# Nanobody variants against human collagen XXI

Target, a segment of the collagen alpha-1(XXI) chain (UniProt Q96P44): GFDILLGLDVNKKVKKRIQLSPKKIKGYEVTSKVDLSELTSNVFPEGLPPSYVFVSTQRFKVKKIWDLWRILTIDGRPQIAVTLNGVDKILLFTTTSVINGSQVVTFANPQVKTLFDEGWHQIRLLVTEQDVTLYIDDQQIENKPLHPVLGILINGQTQIGKYSGKEETVQFDVQKLRIYCDP

Starting nanobody: EVQLVESGGGVVQPGGSLRLSCAASGFTFSSYRLYWYRQAAGIERELIAAIWSSGDTYYVDSVKGRFTISRDNSENTMYLQMNSLRAEDTGLYYCARKNYKHVPWTYETYDVWGQGTLVTVSS

A model of the two together, with the target as the first chain:
């Protein structure tokens, strides 16, 4: 799999670590003072395939709307985004579409609210050419259809931990943020 | 109210230089990616340069090596230094702040544009 945290140099940019146990790998405490952005051509030089798995493990206290992971066009429009909406306590997945250029899938199942309890949670999104499936803490939550996708443009930036529409970094903790192209 | 005001346009001979300024107000300047676009008569606006909040820059091929985008966050001002100007650089130059907003079914994109400053390159 591909490690997005390494792709954005999180280990160099984020100094604070979170000790999970005396002998276990630490997470990263991301503060508002860091900028977790990189040119998409450096992170995904061949773009993304239409099918992949996104996996993240995070905790956060943020009550606003923010993008855990996003890939923007040079014009600043989201092509891919995993969005945590703390106002409504829902998860949104944005991807490309042959219809209107983009599409947003909303995961509003009551079990999604668990993500917003300030505890550690794993998000897994299984993206196929026909649908996307949300898993939270290894439990399947919902499956929703997708319209056919387009490829991504790689001339913009790939970012993690940003408020929706802004370049300001969200304060949150992260252990894992990975893409698997051959699940 | 979010506002962007361009200045520094004028008439210049081929090979000359101009420096454009974009003064911003009504938002947290350092938190946004900023852009220069230009528009020649009868043509859609085209992106020419971008600067991220990190200071990273992007240029289209036609201006690489001749134009330099920069920002001064303490003065809430973005600049475009234009050197080795050519006739095809003639046009209205706009600065833009690009943004999007989450809504239930999609992201809506919305941009704030300045009024533009005219650059004319002629002998």
């Amino acid at each position: 799999g591909f490690d997005i945290l390494l792709g954005l140099d999180v280990n160099k940019k984020v100094k604070k670590r979170i000790q999970l146990s005396p002998k276990k790998i630490k997470g990263y405490e991301v503060t508002s003072k860091v900028d977790l952005s990189e040119l998409t051509s450096n992170v995904f030089p061949e773009g993304l395939p239409p099918s992949y798995v996104f996996v993240s493990t995070q905790r956060f206290k943020v009550k606003k709307i923010w993008d855990l992971w996003r890939i923007l066009t040079i014009d600043g429009r989201p092509q891919i985004a995993v969005t945590l909406n703390g106002v409504d306590k829902i998860l949104l997945f944005t991807t490309t579409s042959v219809i209107n250029g983009s599409q947003v899938v909303t995961f509003a199942n009551p079990q999604v609210k668990t993500l917003f309890d300030e505890g550690w949670h794993q998000i897994r999104l299984l993206v196929t050419e026909q649908d996307v499936t949300l898993y939270i803490d290894d439990q399947q939550i919902e499956n929703k259809p997708l319209h056919p996708v387009l490829g991504i443009l790689i001339n913009g930036q790939t970012q993690i931990g940003k408020y929706s529409g802004k370049e300001e970094t969200v304060q949150f903790d992260v252990q894992k943020l990975r893409i698997y192209c051959d699940p | 109210e979010v506002q962007l005001v361009e200045s520094g346009g004028g008439v210049v001979q081929p090979g000359g230089s101009l420096r454009l300024s974009c003064a911003a107000s009504g938002f947290t300047f350092s938190s946004y990616r900023l852009y220069w676009y230009r528009q020649a008569a009868g043509i859609e606006r085209e992106l020419i340069a971008a600067i991220w909040s990190s200071g990273d820059t992007y240029y289209v091929d036609s201006v690489k090596g001749r134009f330099t985008i920069s920002r001064d966050n303490s003065e809430n001002t973005m600049y475009l230094q234009m050197n080795s100007l050519r006739a095809e650089d003639t046009g209205l130059y706009y600065c833009a702040r690009k943004n999007y907003k989450h809504v239930p079914w999609t992201y809506e994109t919305y941009d704030v544009w300045g009024q533009g400053t005219l650059v004319t390159v002629s002998s």

The site combined target strands bearing Leu39, Thr83 and Val104 with loops spanning Ile74 to Pro78 and Ser164 to Glu168, a surface of mixed nonpolar and charged groups. Numbering is sequential along each chain and follows no antibody scheme.

All structures and outcomes here were computed, and no affinity was measured. Each candidate was built on the best design so far, called the baseline, and compared with it.

## 1. W52H

W52H, in CDR2, was expected to reduce affinity and was not kept. Binder Trp52 had rested against target Ile74 and Gln157. The smaller, more polar histidine may have covered that patch less well, but the candidate could not be placed reliably enough to tell.

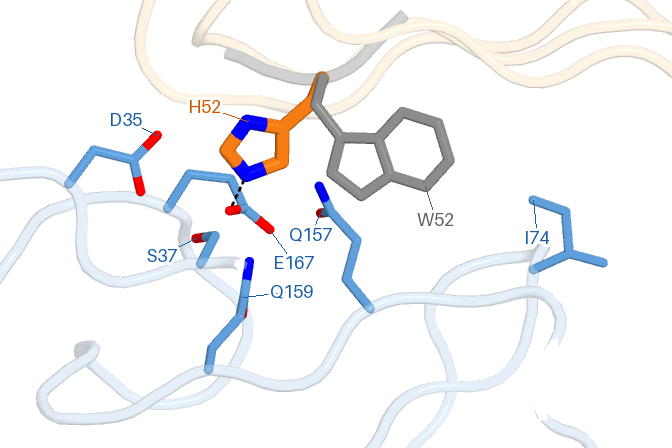
W52H near target Ile74, Gln157 and Glu167, with the old side chain gray, the new one orange and target residues blue. Only one of the repeated predictions is pictured each time, with dashes for its possible hydrogen bonds; some don't hold up in repeat predictions, and the text doesn't count them.

## 2. W105G

With W105G in CDR3, predicted binding was stronger, and this became the baseline. Binder Trp105 had only grazed target Val104, and glycine lay lightly against Val104 and Thr106. Binder Tyr107 gained contact with target Arg77, while the backbone of binder Pro104 lost its hydrogen bond to target Thr106. These shifts did not clearly explain the gain.

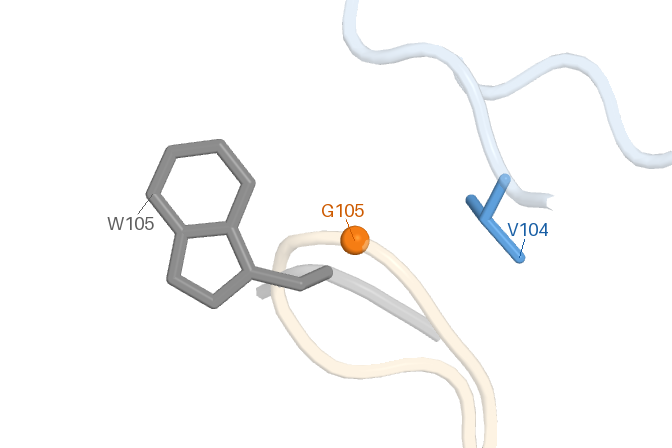
W105G beside target Val104.

## 3. Y107D and T109E

The predicted effect of Y107D with T109E was strongly negative, so the baseline stood. In CDR3, Tyr107 had lain against target Arg77 and Pro78, and Thr109 against Arg77. Acids might seem natural partners for arginine, but probably could not replace that packing. The new complex was too uncertain to interpret.

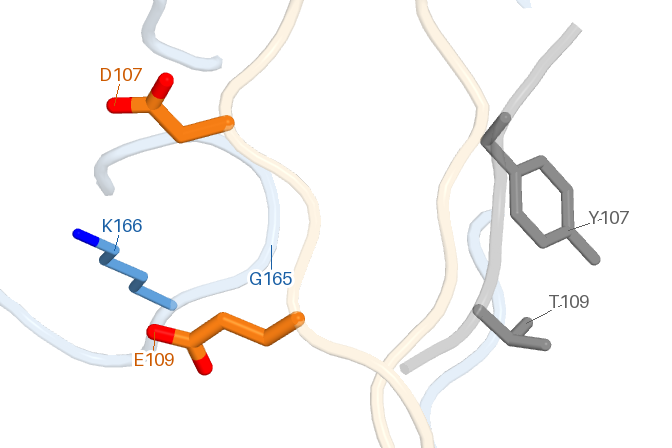
Y107D and T109E with target Gly165 and Lys166, the old binder laid onto the new pose.

## 4. Y35D and H102F

Y35D with H102F left predicted binding about the same, and neither was kept. In CDR1, Asp35 lost the tyrosine's contact with target Asp75 and its hydrogen bonds to the Ile74 and Gly76 backbone. In CDR3, Phe102 gave up histidine's hydrogen bond to target Thr94 but reached beyond Thr83 and Leu92 to residues including Pro78, Ala81 and Val104. A loss and a gain may have cancelled.

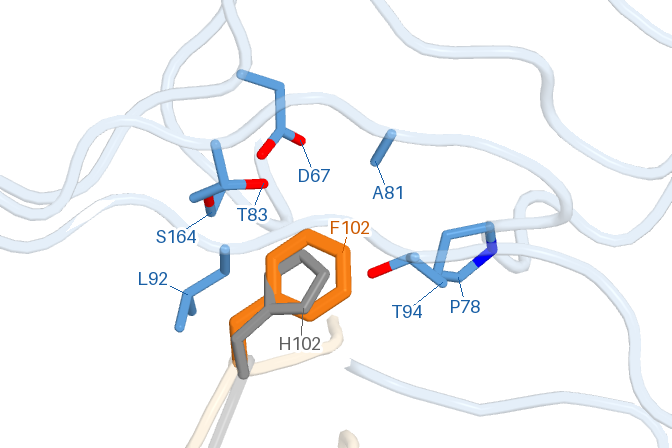
H102F among target Pro78, Ala81, Thr83, Leu92 and Thr94.

## 5. R33S and H102Y

R33S and H102Y together were expected to enhance affinity, and both entered the baseline. In CDR1, Ser33 gave up arginine's salt bridge with target Glu167 but removed a positive charge from beside target Arg70. Binder Tyr102 hydrogen-bonded to target Thr83 instead of Thr94, kept contact with Leu92 and reached Val104 and Ser164. Less repulsion, broader packing or both could account for the gain.

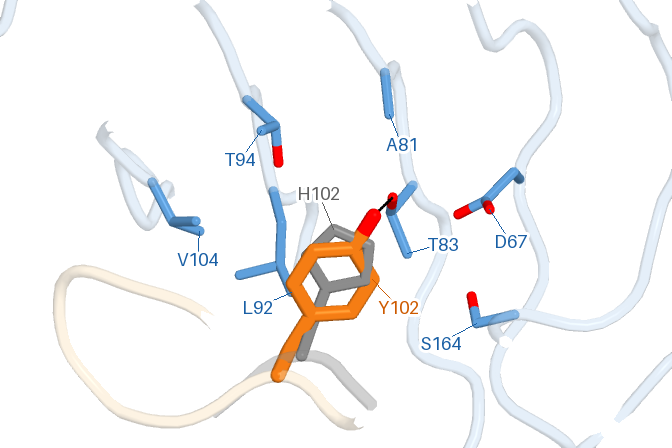
H102Y among target Thr83, Leu92, Val104 and Ser164.

## 6. G105Y

The predicted effect of G105Y was neutral, and glycine stayed. With either residue, the binder backbone hydrogen-bonded to the backbone of target Val104. That bond needs no side chain, which may be why the ring added nothing.

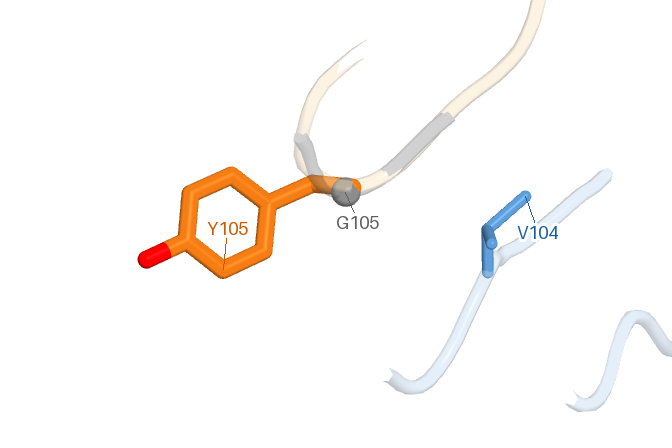
G105Y beside target Val104.

## 7. Y35S

Predicted binding was much weaker with Y35S, which was discarded. Binder Tyr35 had leaned on target Asp75, and the serine candidate had no dependable placement. The ring probably supported this target loop, and its earlier replacement by aspartate may have been cushioned by the accompanying Phe102.

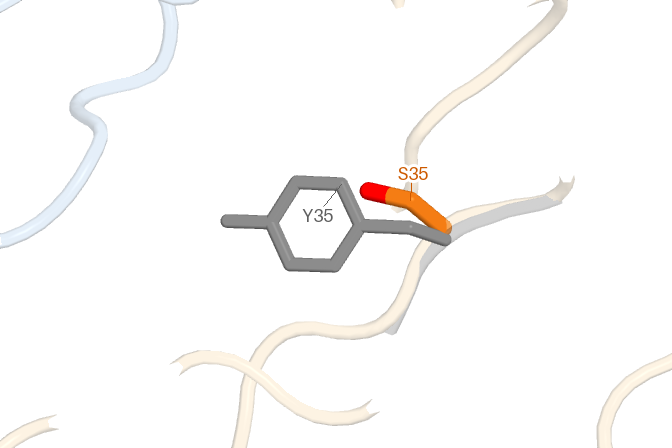
Y35S with the old binder laid onto the new pose and no target residue close enough to draw.

## 8. Y107S

Y107S was expected to reduce affinity sharply, leaving the baseline unchanged. The mutation removed the binder ring that had met target Arg77 and Pro78, and no trustworthy complex emerged. Aromatic faces pack well against arginine and proline, a role that presumably neither serine nor the earlier aspartate could fill.

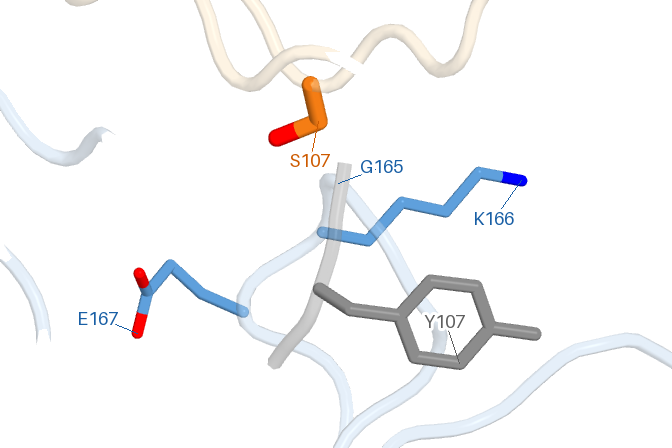
Y107S with target Gly165, Lys166 and Glu167, the old binder laid onto the new pose.

## 9. D56N

D56N, in CDR2, made no appreciable difference to predicted binding and was not retained. Binder Asp56 had brushed target Gln157, and asparagine made similarly faint contact with Leu39 and Gln157. Removing the charge alone apparently achieved little.

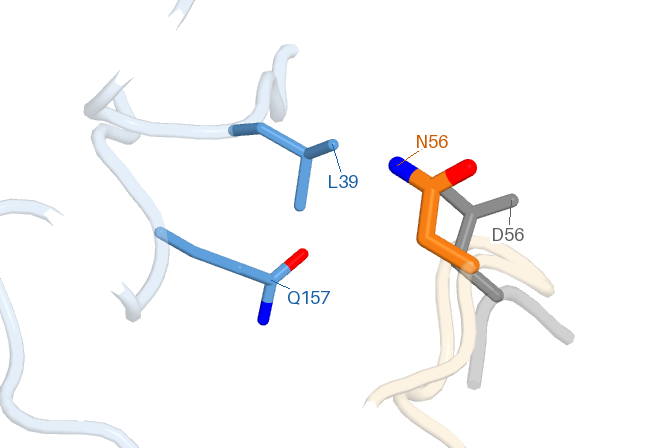
D56N near target Leu39 and Gln157.

## 10. D56H

For D56H, the predicted effect was strongly positive, and the mutation joined the baseline. Binder His56 settled against target Leu39, which aspartate had not reached. Binder Ser54 also gained contact with target Ser37, although binder Tyr100 lost its hydrogen bond to target Asp67. Given the asparagine result, ring packing seemed a likelier cause than loss of charge.

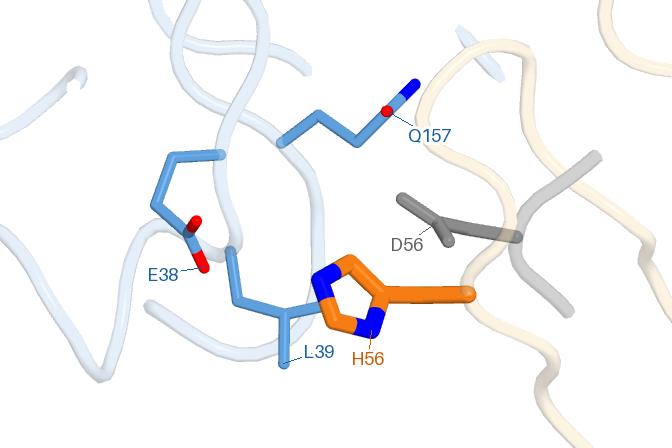
D56H near target Glu38, Leu39 and Gln157.

## 11. S33R

Restoring arginine through S33R weakened predicted binding, so serine remained. Binder Ser33 had hydrogen-bonded to target Glu167. Arginine formed a salt bridge there but again approached target Arg70, and binder Tyr32 lost its contacts with target Glu167 and Glu168. Those costs apparently outweighed the salt bridge and new backbone hydrogen bonds nearby.

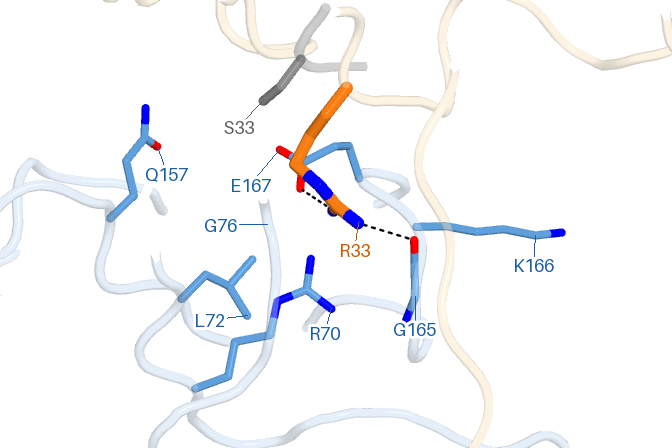
S33R among target Arg70, Gly76, Gly165 and Glu167.

## 12. W52S and N99Q

W52S with N99Q was expected to reduce affinity greatly, and both were dropped. Binder Trp52 had covered target Leu39, Ile74, Gly156 and Gln157 and hydrogen-bonded to the Ile74 backbone, whereas Asn99 in CDR3 had scarcely met the target. Losing the ring was the likelier cause, but the mutations were not separated and the new placement was unreliable.

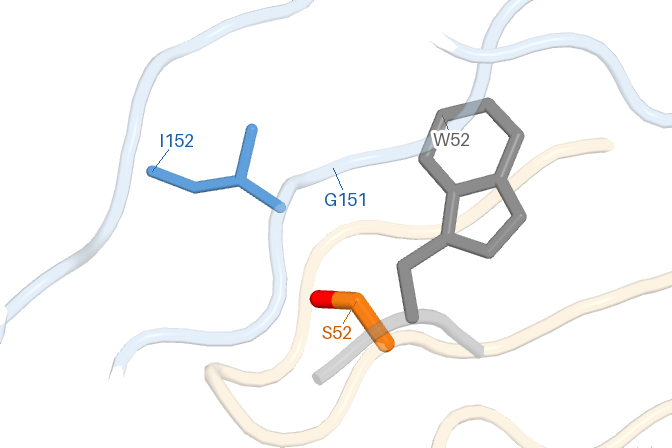
W52S with target Gly151 and Ile152, the old binder laid onto the new pose.

## 13. W52Y and N99E

W52Y with N99E gave stronger predicted binding, and both were carried forward. Binder Tyr52 preserved the contacts with target Leu39 and Gln157 and the hydrogen bond to the Ile74 backbone. Binder Glu99 lay against target Lys166, which asparagine had only skimmed. Opposite charges may have helped, though no salt bridge appeared and neither mutation could be credited alone.

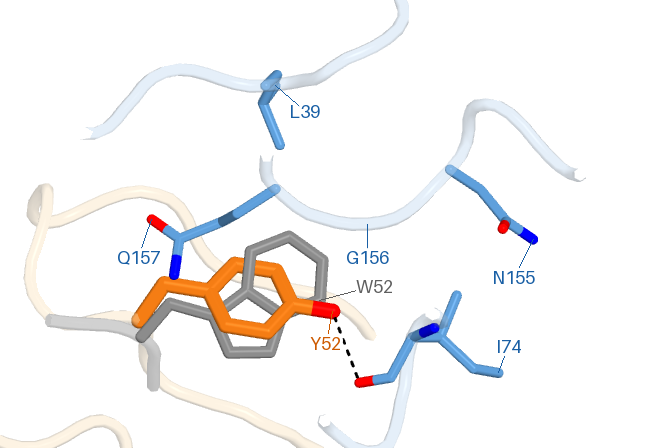
W52Y among target Leu39, Ile74 and Gln157.

## 14. Y100N and G105M

Y100N with G105M had a large negative predicted effect, and the baseline held. In CDR3, Asn100 kept the backbone hydrogen bond to target Gly165 and bonded to the Gly76 backbone, but lost tyrosine's hydrogen bond to Asp67 and its packing against Pro78 and Gly165. Binder Met105 retained the backbone link to target Val104, so the missing tyrosine was the more plausible, though unproven, cause.

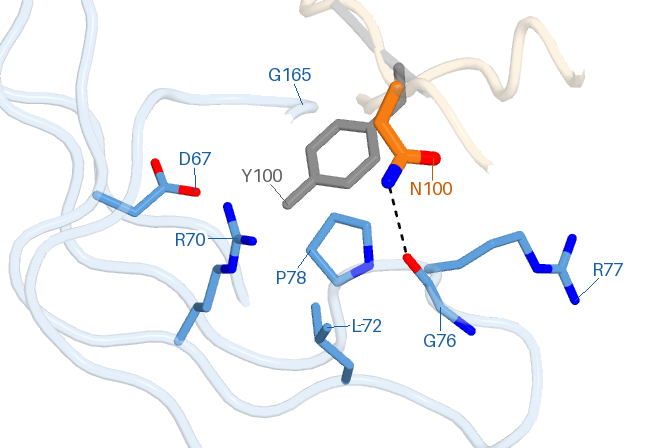
Y100N among target Asp67, Gly76, Pro78 and Gly165.

## 15. S33R and Y52I

With S33R and Y52I, predicted binding was weaker, and neither was adopted. Binder Ile52 still touched target Gln157 but lost Leu39 and the hydrogen bond to the Ile74 backbone. Binder Arg33 regained its salt bridge with target Glu167, while binder Tyr32 again lost Glu167 and Glu168. Either mutation could have contributed.

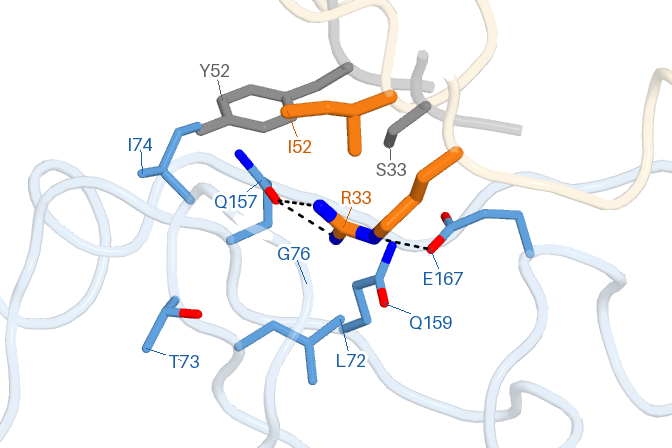
S33R and Y52I among target Leu72, Ile74, Gln157 and Glu167.

## The final design and what the target favored

The best design overall was candidate 13: EVQLVESGGGVVQPGGSLRLSCAASGFTFSSYSLYWYRQAAGIERELIAAIYSSGHTYYVDSVKGRFTISRDNSENTMYLQMNSLRAEDTGLYYCARKEYKYVPGTYETYDVWGQGTLVTVSS

It carried R33S, W52Y, D56H, N99E, H102Y and W105G. Its predicted binding was much stronger than that of the starting nanobody, and its interface was modelled with confidence.

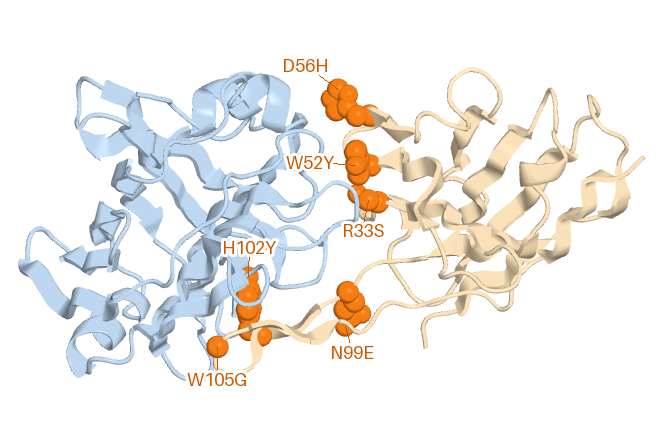
The final complex, with the target pale blue, the binder pale orange and side chains that differ from the start as orange spheres.

The predictions favored binder aromatics around the target loop from Ile74 to Pro78: Tyr35 against Asp75, Tyr107 against Arg77 and Pro78, and Tyr100 against Pro78 with a hydrogen bond to Asp67. Binder position 52 suited tyrosine or tryptophan, large rings able to cover target Leu39 and Gln157 while hydrogen-bonding to the Ile74 backbone.

On the strands, the favored design set binder His56 against target Leu39, with a hydrogen bond to Glu38, and binder Tyr102 across target Thr83, Leu92 and Val104. It also placed a small, polar Ser33 by target Glu167 and an acidic Glu99 by target Lys166, although the contributions of Glu99 and Tyr102 were never isolated. Binder position 105 engaged through its backbone and accepted glycine or tyrosine.

The predictions disfavored replacing the central rings with small polar or acidic residues. They also disfavored arginine at binder position 33, where a salt bridge came at the expense of neighboring contacts.